Target, a Rieske domain-containing protein from Ciona: MSQDHDRRLLDAGKKNLNQTQMKPKVWQFIGFKSIIETAMCQRVYASTCKKEDVALFFVRNKFYAINATCPHVGGPLDTIVDMEDLLRREVPHVICPWHHYVYNLETGIAEEGLKAEIYNVKVEEEKVYILHHAKLSLKPFETEI

Starting design, an 87-residue minibinder: QSLDSLSKKGQKLYHKILTEGRRGLRENGFSHEEIDRKIDALKEEVLKSVEEITEESIKELLEFLERNGYSEEAREKIREKIEEYLQ

Predicted starting complex, target first:
């Protein structure tokens, strides 16, 4: 269970311990653009586990989606700790607040070579979708009432 | 002693100092493991200095940076962020 789903896919066994890589990615509906774009950064929850949650950014009229868990030691990538830096860069980057690794939001790569997963985002008829194998929601799944 | 105990303005300064610190260490050629260790130590020093900003706490922070291998360029950029905060 520990590290990460991606690594487990290299195991010889066909159905190892993590089912997330067995499912195809599909366009998961997140919500309406007019609501979602009011936040420059927010967390999108995955139905599977916290390590598959997505940090969704809206910067200069474009959406970017990156895994919300820093690949270093798990810090949260779903916050803006430096608004000026986010807005200044030609390609926006997210800064992990734990050790200040800086990830490009188009590639997911930090200069040190660490990589966080990037997800495709599309908008169709004012609806926002993220390409992901898990169902996604702006509300946590564990609070179903 | 935690980041959450700082004001919002103090938290912003904390993150700006740590961001400049990491960039400076990377540009100075320290290894990934050395940078992580130095950043952990810097976090504690910055929390102390930003909790109550005085001429003495700023001097202590800059001396800490010098002792720990931060270049004059990195220290100067951090001083600039502190001065912007105080304005």
């Amino acid at each position: 269970m520990s590290q990460d789903h991606d690594r487990r896919l290299l195991d010889a066994g066909k159905k190892n311990l993590n089912q997330t890589q067995m499912k195809p990615k599909v366009w998961q509906f997140i919500g309406f653009k007019s609501i979602i774009e009011t936040a420059m950064c927010q967390r999108v929850y995955a139905s599977t586990c916290k390590k598959e949650d997505v940090a969704l950014f809206f910067v200069r009229n474009k959406f970017y989606a990156i895994n919300a868990t820093c690949p270093h030691v798990g810090g949260p990538l779903d916050t803006i700790v430096d608004m000026e830096d986010l807005l200044r860069r030609e390609v926006p980057h997210v800064i992990c607040p734990w050790h200040h690794y800086v990830y490009n939001l188009e590639t997911g790569i930090a200069e040190e070579g660490l990589k966080a997963e990037i997800y495709n985002v599309k908008v169709e008829e004012e609806k926002v979708y993220i390409l992901h194998h898990a169902k996604l929601s702006l509300k946590p799944f564990e609070t179903e009432i | 002693q935690s980041l959450d105990s700082l004001s919002k303005k103090g938290q912003k300064l904390y993150h700006k100092i740590l961001t400049e610190g990491r960039r400076g260490l990377r540009e100075n050629g320290f290894s990934h493991e050395e940078i992580d260790r130095k950043i952990d130590a810097l976090k504690e020093e910055v929390l102390k200095s930003v909790e109550e900003i005085t001429e003495e706490s700023i001097k202590e922070l800059l001396e800490f940076l010098e002792r720990n291998g931060y270049s004059e360029e990195a220290r100067e950029k951090i001083r600039e962020k502190i001065e912007e905060y105080l304005q």

The site centered on the target's Pro97 to Tyr101, a ring-rich stretch running from loop into strand. Two acidic pairs, Asp82/Glu84 and Glu111/Glu112, lay nearby. The binder's first helix reached both pairs and the central rings, while its second met His72, Trp98, His99 and Tyr101. All structures and effects on binding described here were computed, and none has been tested experimentally.

## Step 1: Arg22

Proline in place of the binder's Arg22 was predicted to be severely damaging. The arginine had hydrogen-bonded to the target's Tyr101 and His99 backbone, lain against His100 and Tyr101, and paired with Glu112. The variant had no reliable placement, plausibly because proline both removed these contacts and strained the first helix.

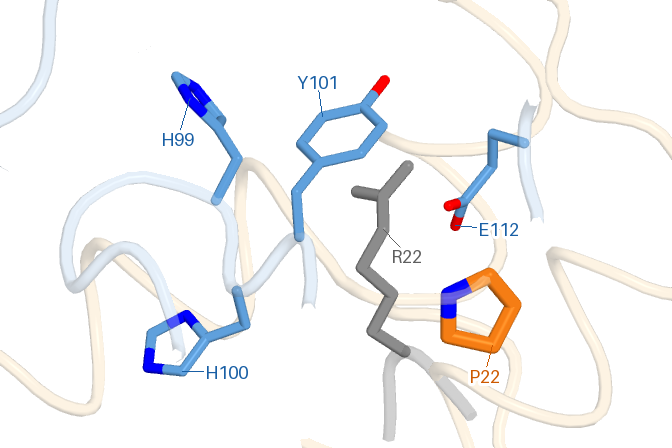
Proline (orange) in place of Arg22 (gray), overlaid on the parent's pose, with target His99, His100, Tyr101 and Glu112 (blue). In every panel, a dashed line is a polar contact in that particular model; the text follows the consensus of the predictions, so the two can differ.

## Step 2: Arg26

Aspartate in place of Arg26 ranked lower. Salt bridges to the target's Glu111 and Glu112 gave way to an acid facing two acids, so repulsion was a likely cause.

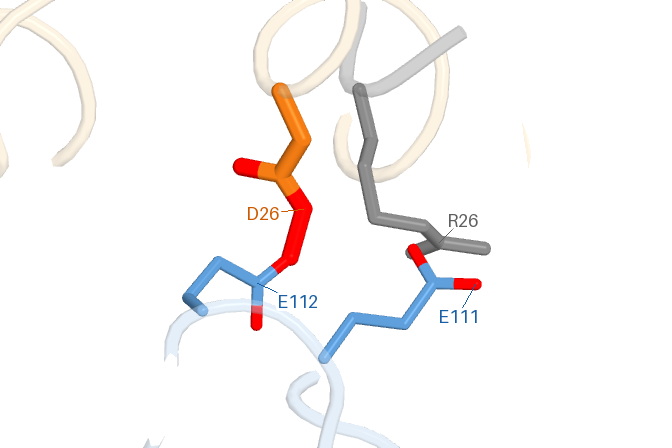
Aspartate in place of Arg26, with target Glu111 and Glu112.

## Step 3: His15

With serine in place of His15, the design ranked far lower. This first-helix histidine had rested against the target's Val81 and Pro97 and hydrogen-bonded to His100. Serine was probably too short to do both jobs, and the modeled complex became uncertain.

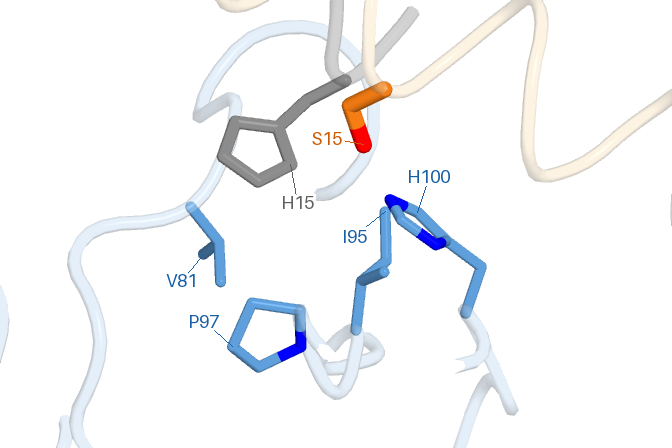
Serine in place of His15, with target Val81, Ile95, Pro97 and His100.

## Step 4: Lys16 and Leu18

Arginine in place of Lys16, together with phenylalanine in place of Leu18, was predicted to be very damaging. The lysine had paired with the target's Asp82 and Glu84, and the leucine had leaned on His100. No dependable binding geometry emerged, and the blame could not be divided between the two bulkier replacements.

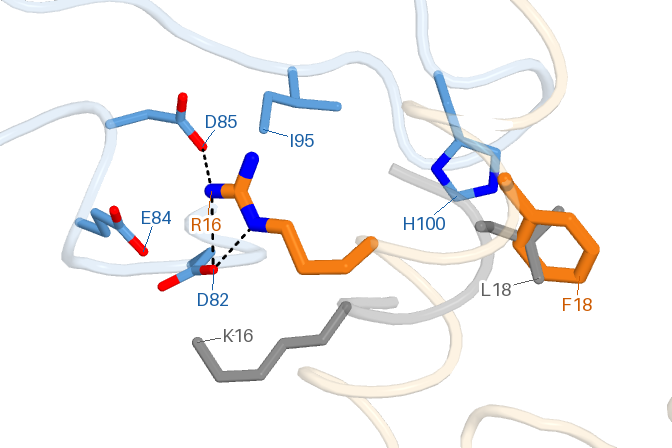
Arginine and phenylalanine in place of Lys16 and Leu18, with target Asp82, Glu84, Asp85, Ile95 and His100.

## Step 5: Arg22

Serine in place of Arg22 ranked lower. It only grazed the target's His99 and His100, but the binder's Arg26 took over contacts with the target's Tyr101 and His99 backbone. That partial cover may explain why serine cost less than proline.

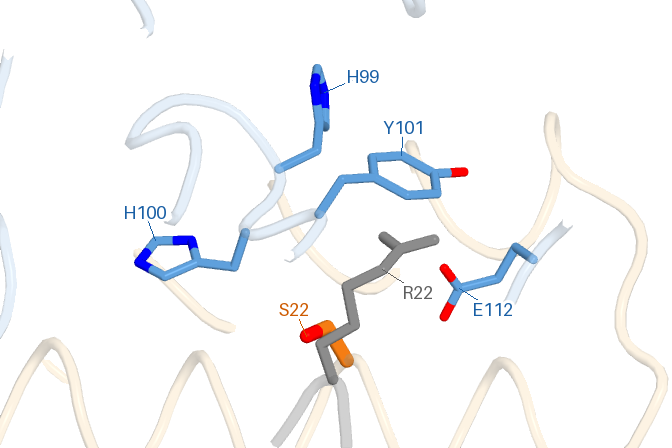
Serine in place of Arg22, with target His99, His100, Tyr101 and Glu112.

## Step 6: Leu18

Methionine in place of Leu18 was predicted to be strongly advantageous, and this variant became the parent sequence. Both side chains lay against the target's His100, so the contacts alone did not explain the gain. Perhaps the flexible, unbranched methionine fitted the ring more closely.

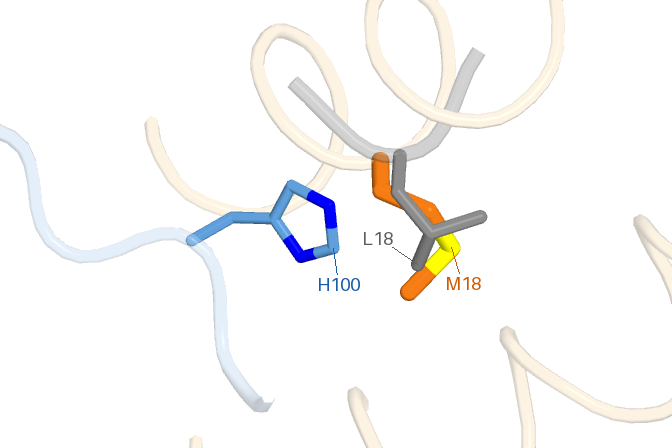
Methionine in place of Leu18, with target His100.

## Step 7: Tyr14 and Asp36

Glutamates in place of both Tyr14 and Asp36 ranked lower than the new parent sequence. Position 14 still skimmed the target's His100, and position 36 still hydrogen-bonded to His72 and Tyr101. The binder's His15 shifted, however, leaving the target's Pro97 for Ile95 and bonding to Asp85 instead of His100. Neither swap could be singled out.

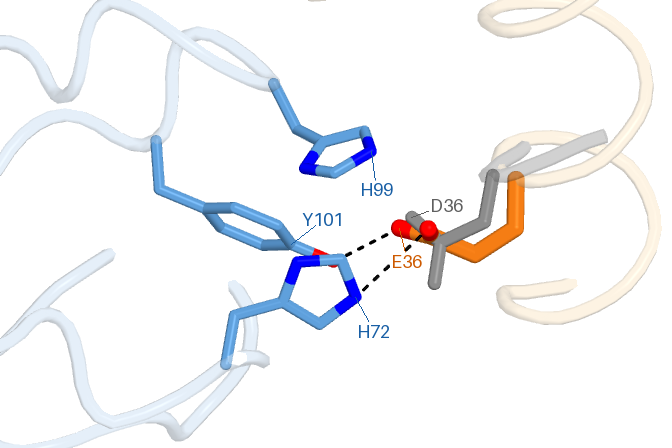
Glutamate in place of Asp36, with target His72, His99 and Tyr101.

## Step 8: Met18

The design ranked far lower with serine in place of Met18. Serine still contacted the target's His100, but a small polar group presumably covered the ring poorly. The binder's Ile39 also lost its packing against the target's His99.

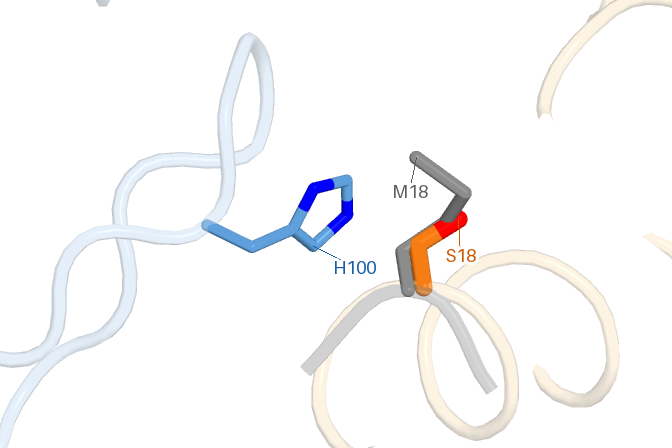
Serine in place of Met18, with target His100.

## Step 9: Thr19

Valine in place of Thr19 was predicted to be damaging. Threonine had only brushed the target's Ile95 and His100, whereas valine settled against Ile95 and Val102. The added hydrophobic contact looked reasonable and left the loss unexplained.

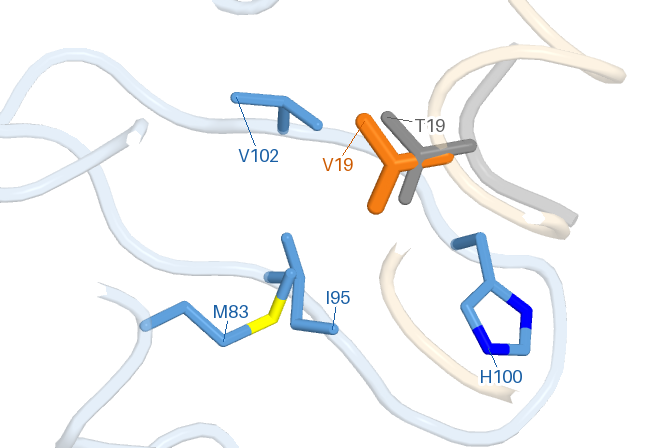
Valine in place of Thr19, with target Met83, Ile95, His100 and Val102.

## Step 10: Met18 and Arg26

Lysine in place of Met18, combined with threonine in place of Arg26, ranked far lower. The binder could no longer be placed with confidence. One swap put a charge where methionine had covered the target's His100, and the other removed the partner of Glu111 and Glu112. Either could have been responsible.

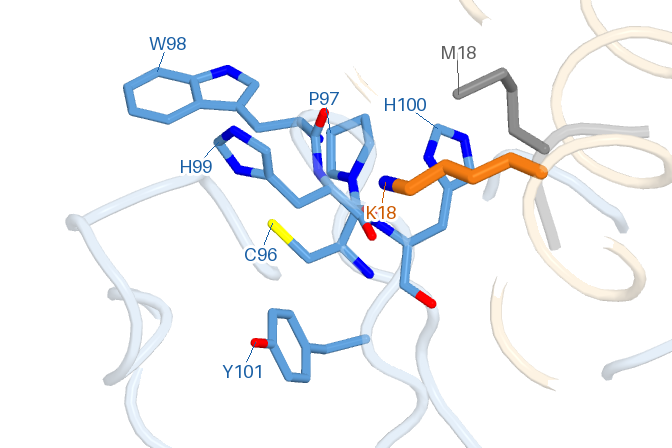
Lysine in place of Met18, overlaid on the parent's pose, with target Cys96 through Tyr101.

## Step 11: Asp36

On its own, glutamate in place of Asp36 was predicted to be highly damaging. Hydrogen bonds to the target's His72 and Tyr101 survived, but the binder's His32 and Ile39 lost their packing against the target's Leu114 and His99, respectively. The extra methylene may have nudged the second helix away, though why the pair in step 7 cost less was unclear.

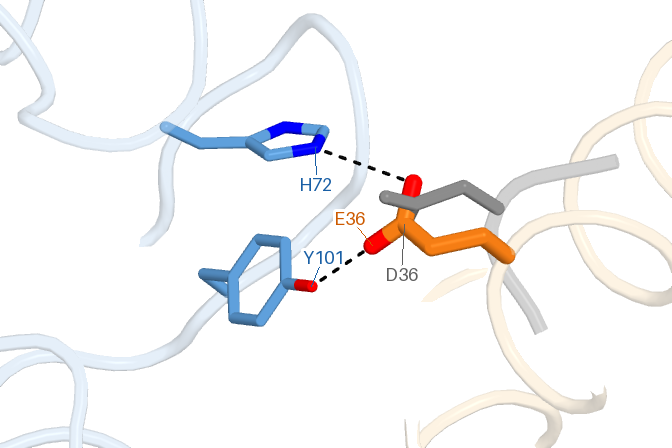
Glutamate in place of Asp36, with target His72 and Tyr101.

## Step 12: His32

Methionine in place of His32 ranked higher and was carried forward alongside Met18. This second-helix position gave up its hydrogen bond to the target's Tyr101, kept its packing with Tyr101 and Leu114, and added Glu112. A pliable, nonpolar chain may have suited that surface better than histidine.

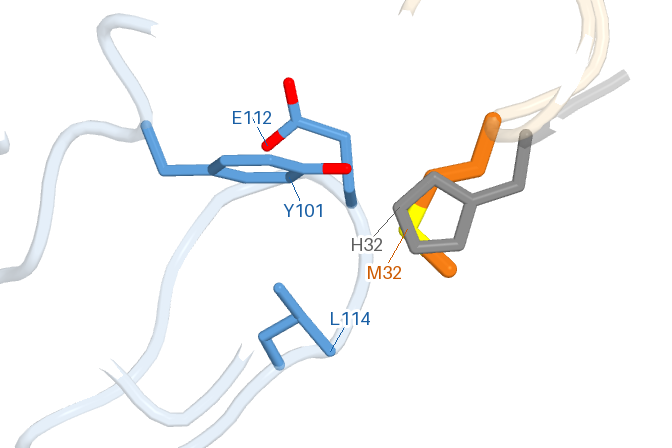
Methionine in place of His32, with target Tyr101, Glu112 and Leu114.

## Step 13: Met32 and Lys43

Proline in place of Met32 and glutamine in place of Lys43 were predicted to be tolerated together, ranking about level with the parent sequence, which was retained. Glutamine preserved the hydrogen bond to the target's Trp98 backbone, while proline kept only a glancing contact with Glu112. Either methionine's packing was dispensable or glutamine offset its loss.

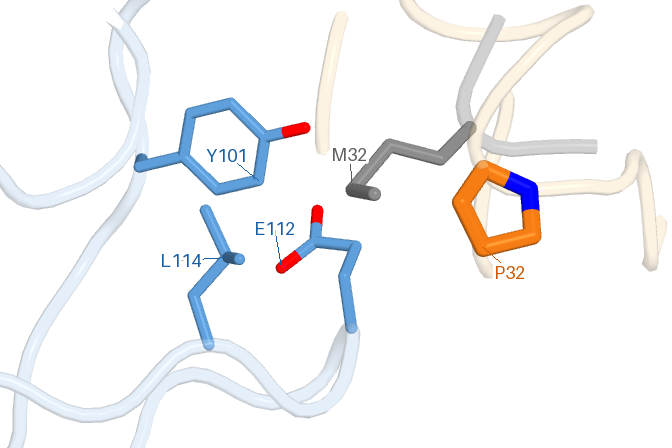
Proline in place of Met32, with target Tyr101, Glu112 and Leu114.

## Step 14: Met18 and Asp40

A variant with phenylalanine in place of Met18 and histidine in place of Asp40 ranked far lower. Phenylalanine still met the target's His100, while position 40 lost its faint contact with His99. The binder's Lys16 abandoned the target's Asp82 and Glu84 for Asp85, and its Arg22 stopped packing against His100. A rigid ring at 18 might have displaced the first helix, but that swap was not isolated.

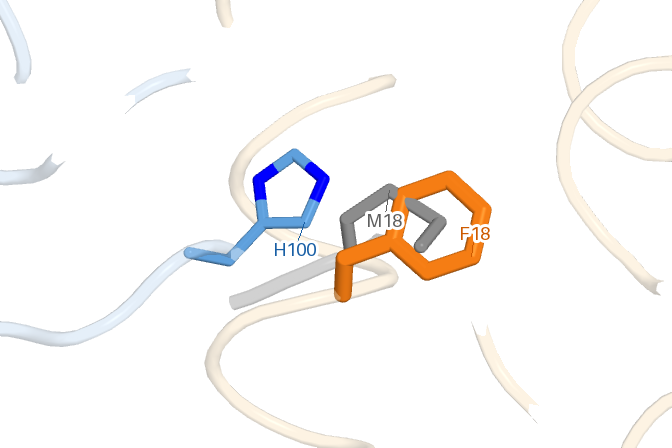
Phenylalanine in place of Met18, with target His100.

## Step 15: Tyr14

Glutamate in place of Tyr14 left the ranking essentially unchanged and was not kept. Position 14 gave up a marginal contact with the target's His100, and the binder's His15 shifted much as in step 7. This pointed to the swap at 36 as the likelier cause of that earlier loss.

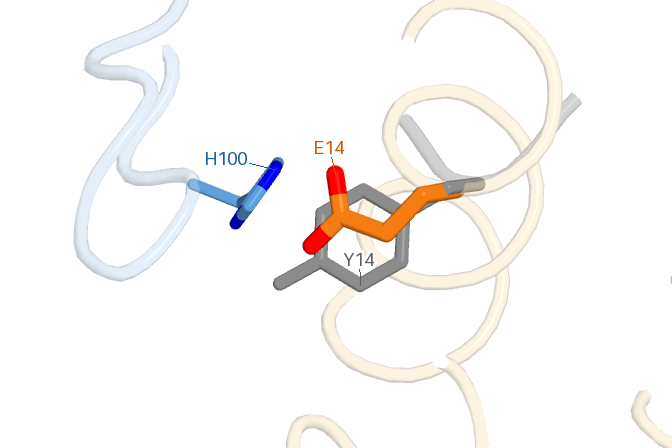
Glutamate in place of Tyr14, with target His100.

## Step 16: Lys16 and Lys38

Arginine in place of Lys16, with leucine in place of Lys38, was predicted to be severely damaging. Arginine kept the salt bridges to the target's Asp82 and Glu84, and position 38 stayed off the interface. The binder's Asp36 lost its hydrogen bond to the target's Tyr101, but the contacts did not clearly account for so large a drop.

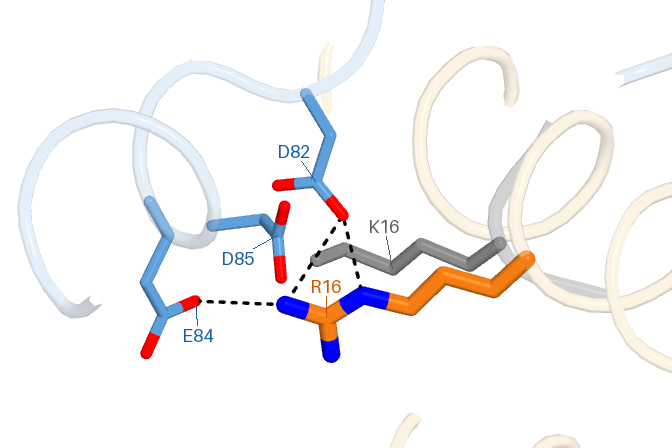
Arginine in place of Lys16, with target Asp82, Glu84 and Asp85.

## Step 17: Asn28 and Ile35

Glutamine in place of Asn28 and alanine in place of Ile35 were jointly predicted to be advantageous, and both entered the parent sequence. Neither position made lasting contact with the target before or after, and the binder's Arg22 even lost its salt bridge to the target's Glu112. The benefit may have been indirect, through how the first two helices sat together.

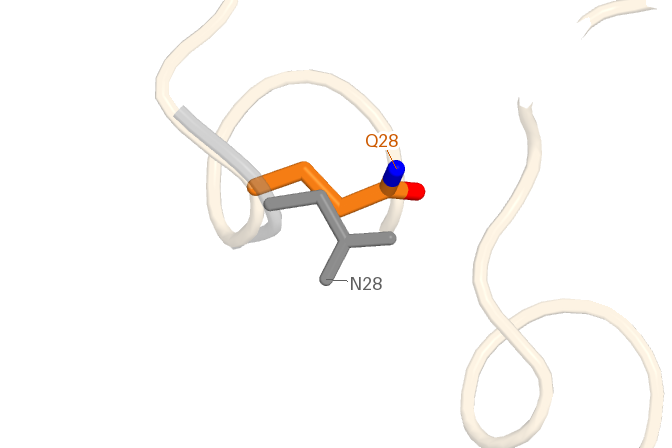
Glutamine in place of Asn28, with no target residue near enough to show.

## Step 18: Thr19 and Lys43

Valine in place of Thr19 plus arginine in place of Lys43 ranked far lower. Valine reached the target's Val102, and arginine kept the hydrogen bond to the Trp98 backbone but not the one to His99. Despite new salt bridges to the target's Glu111, the binder's His15 lost its hold on Pro97 and His100, and its Lys16 parted from Asp82. Those losses may have outweighed the gains.

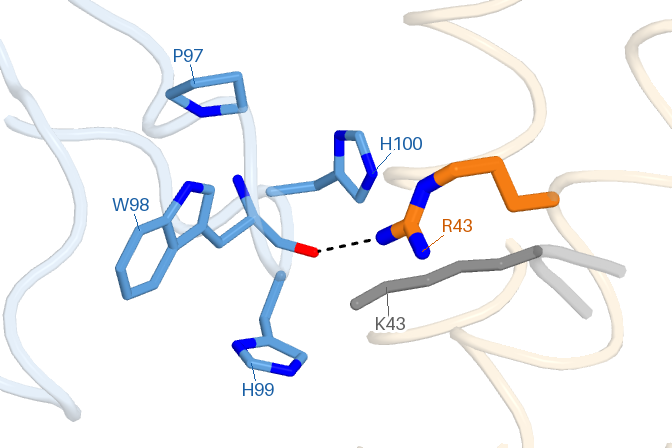
Arginine in place of Lys43, with target Pro97, Trp98, His99 and His100.

## The resulting design

The best design came from step 17: QSLDSLSKKGQKLYHKIMTEGRRGLREQGFSMEEADRKIDALKEEVLKSVEEITEESIKELLEFLERNGYSEEAREKIREKIEEYLQ

It carried Met18, Gln28, Met32 and Ala35, ranked far higher than the start, and had a confidently predicted interface.

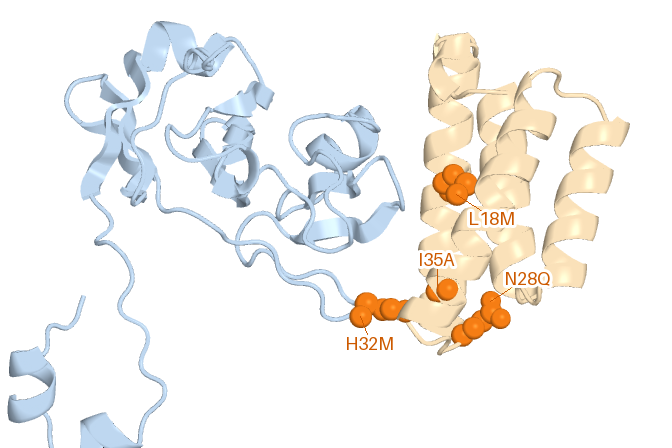
The final complex, with the target pale blue, the binder pale orange and side chains that differ from the start as orange spheres.

## What this target wants

The predictions favored a binder that surrounded the target's His99, His100 and Tyr101. On the first helix, that meant histidine at 15 for packing and hydrogen bonding, flexible methionine at 18, and arginine at 22 to span the central rings. Lysine at 16 and arginine at 26 matched the target's acidic pairs. On the second helix, the predictions preferred short aspartate at 36 and methionine over histidine at 32, while a hydrogen-bond donor at 43 reached the target's Trp98 backbone. Gln28 and Ala35 helped as a pair, away from the interface.

The swaps to avoid were serine at 15, 18 or 22, proline at 22, and an acid at 26. Even valine at 19 and glutamate at 36 were predicted to be damaging, so keeping or adding contacts did not guarantee a better design. Arginine at 16 and phenylalanine or lysine at 18 remained suspect, having appeared only in pairs that ranked far lower.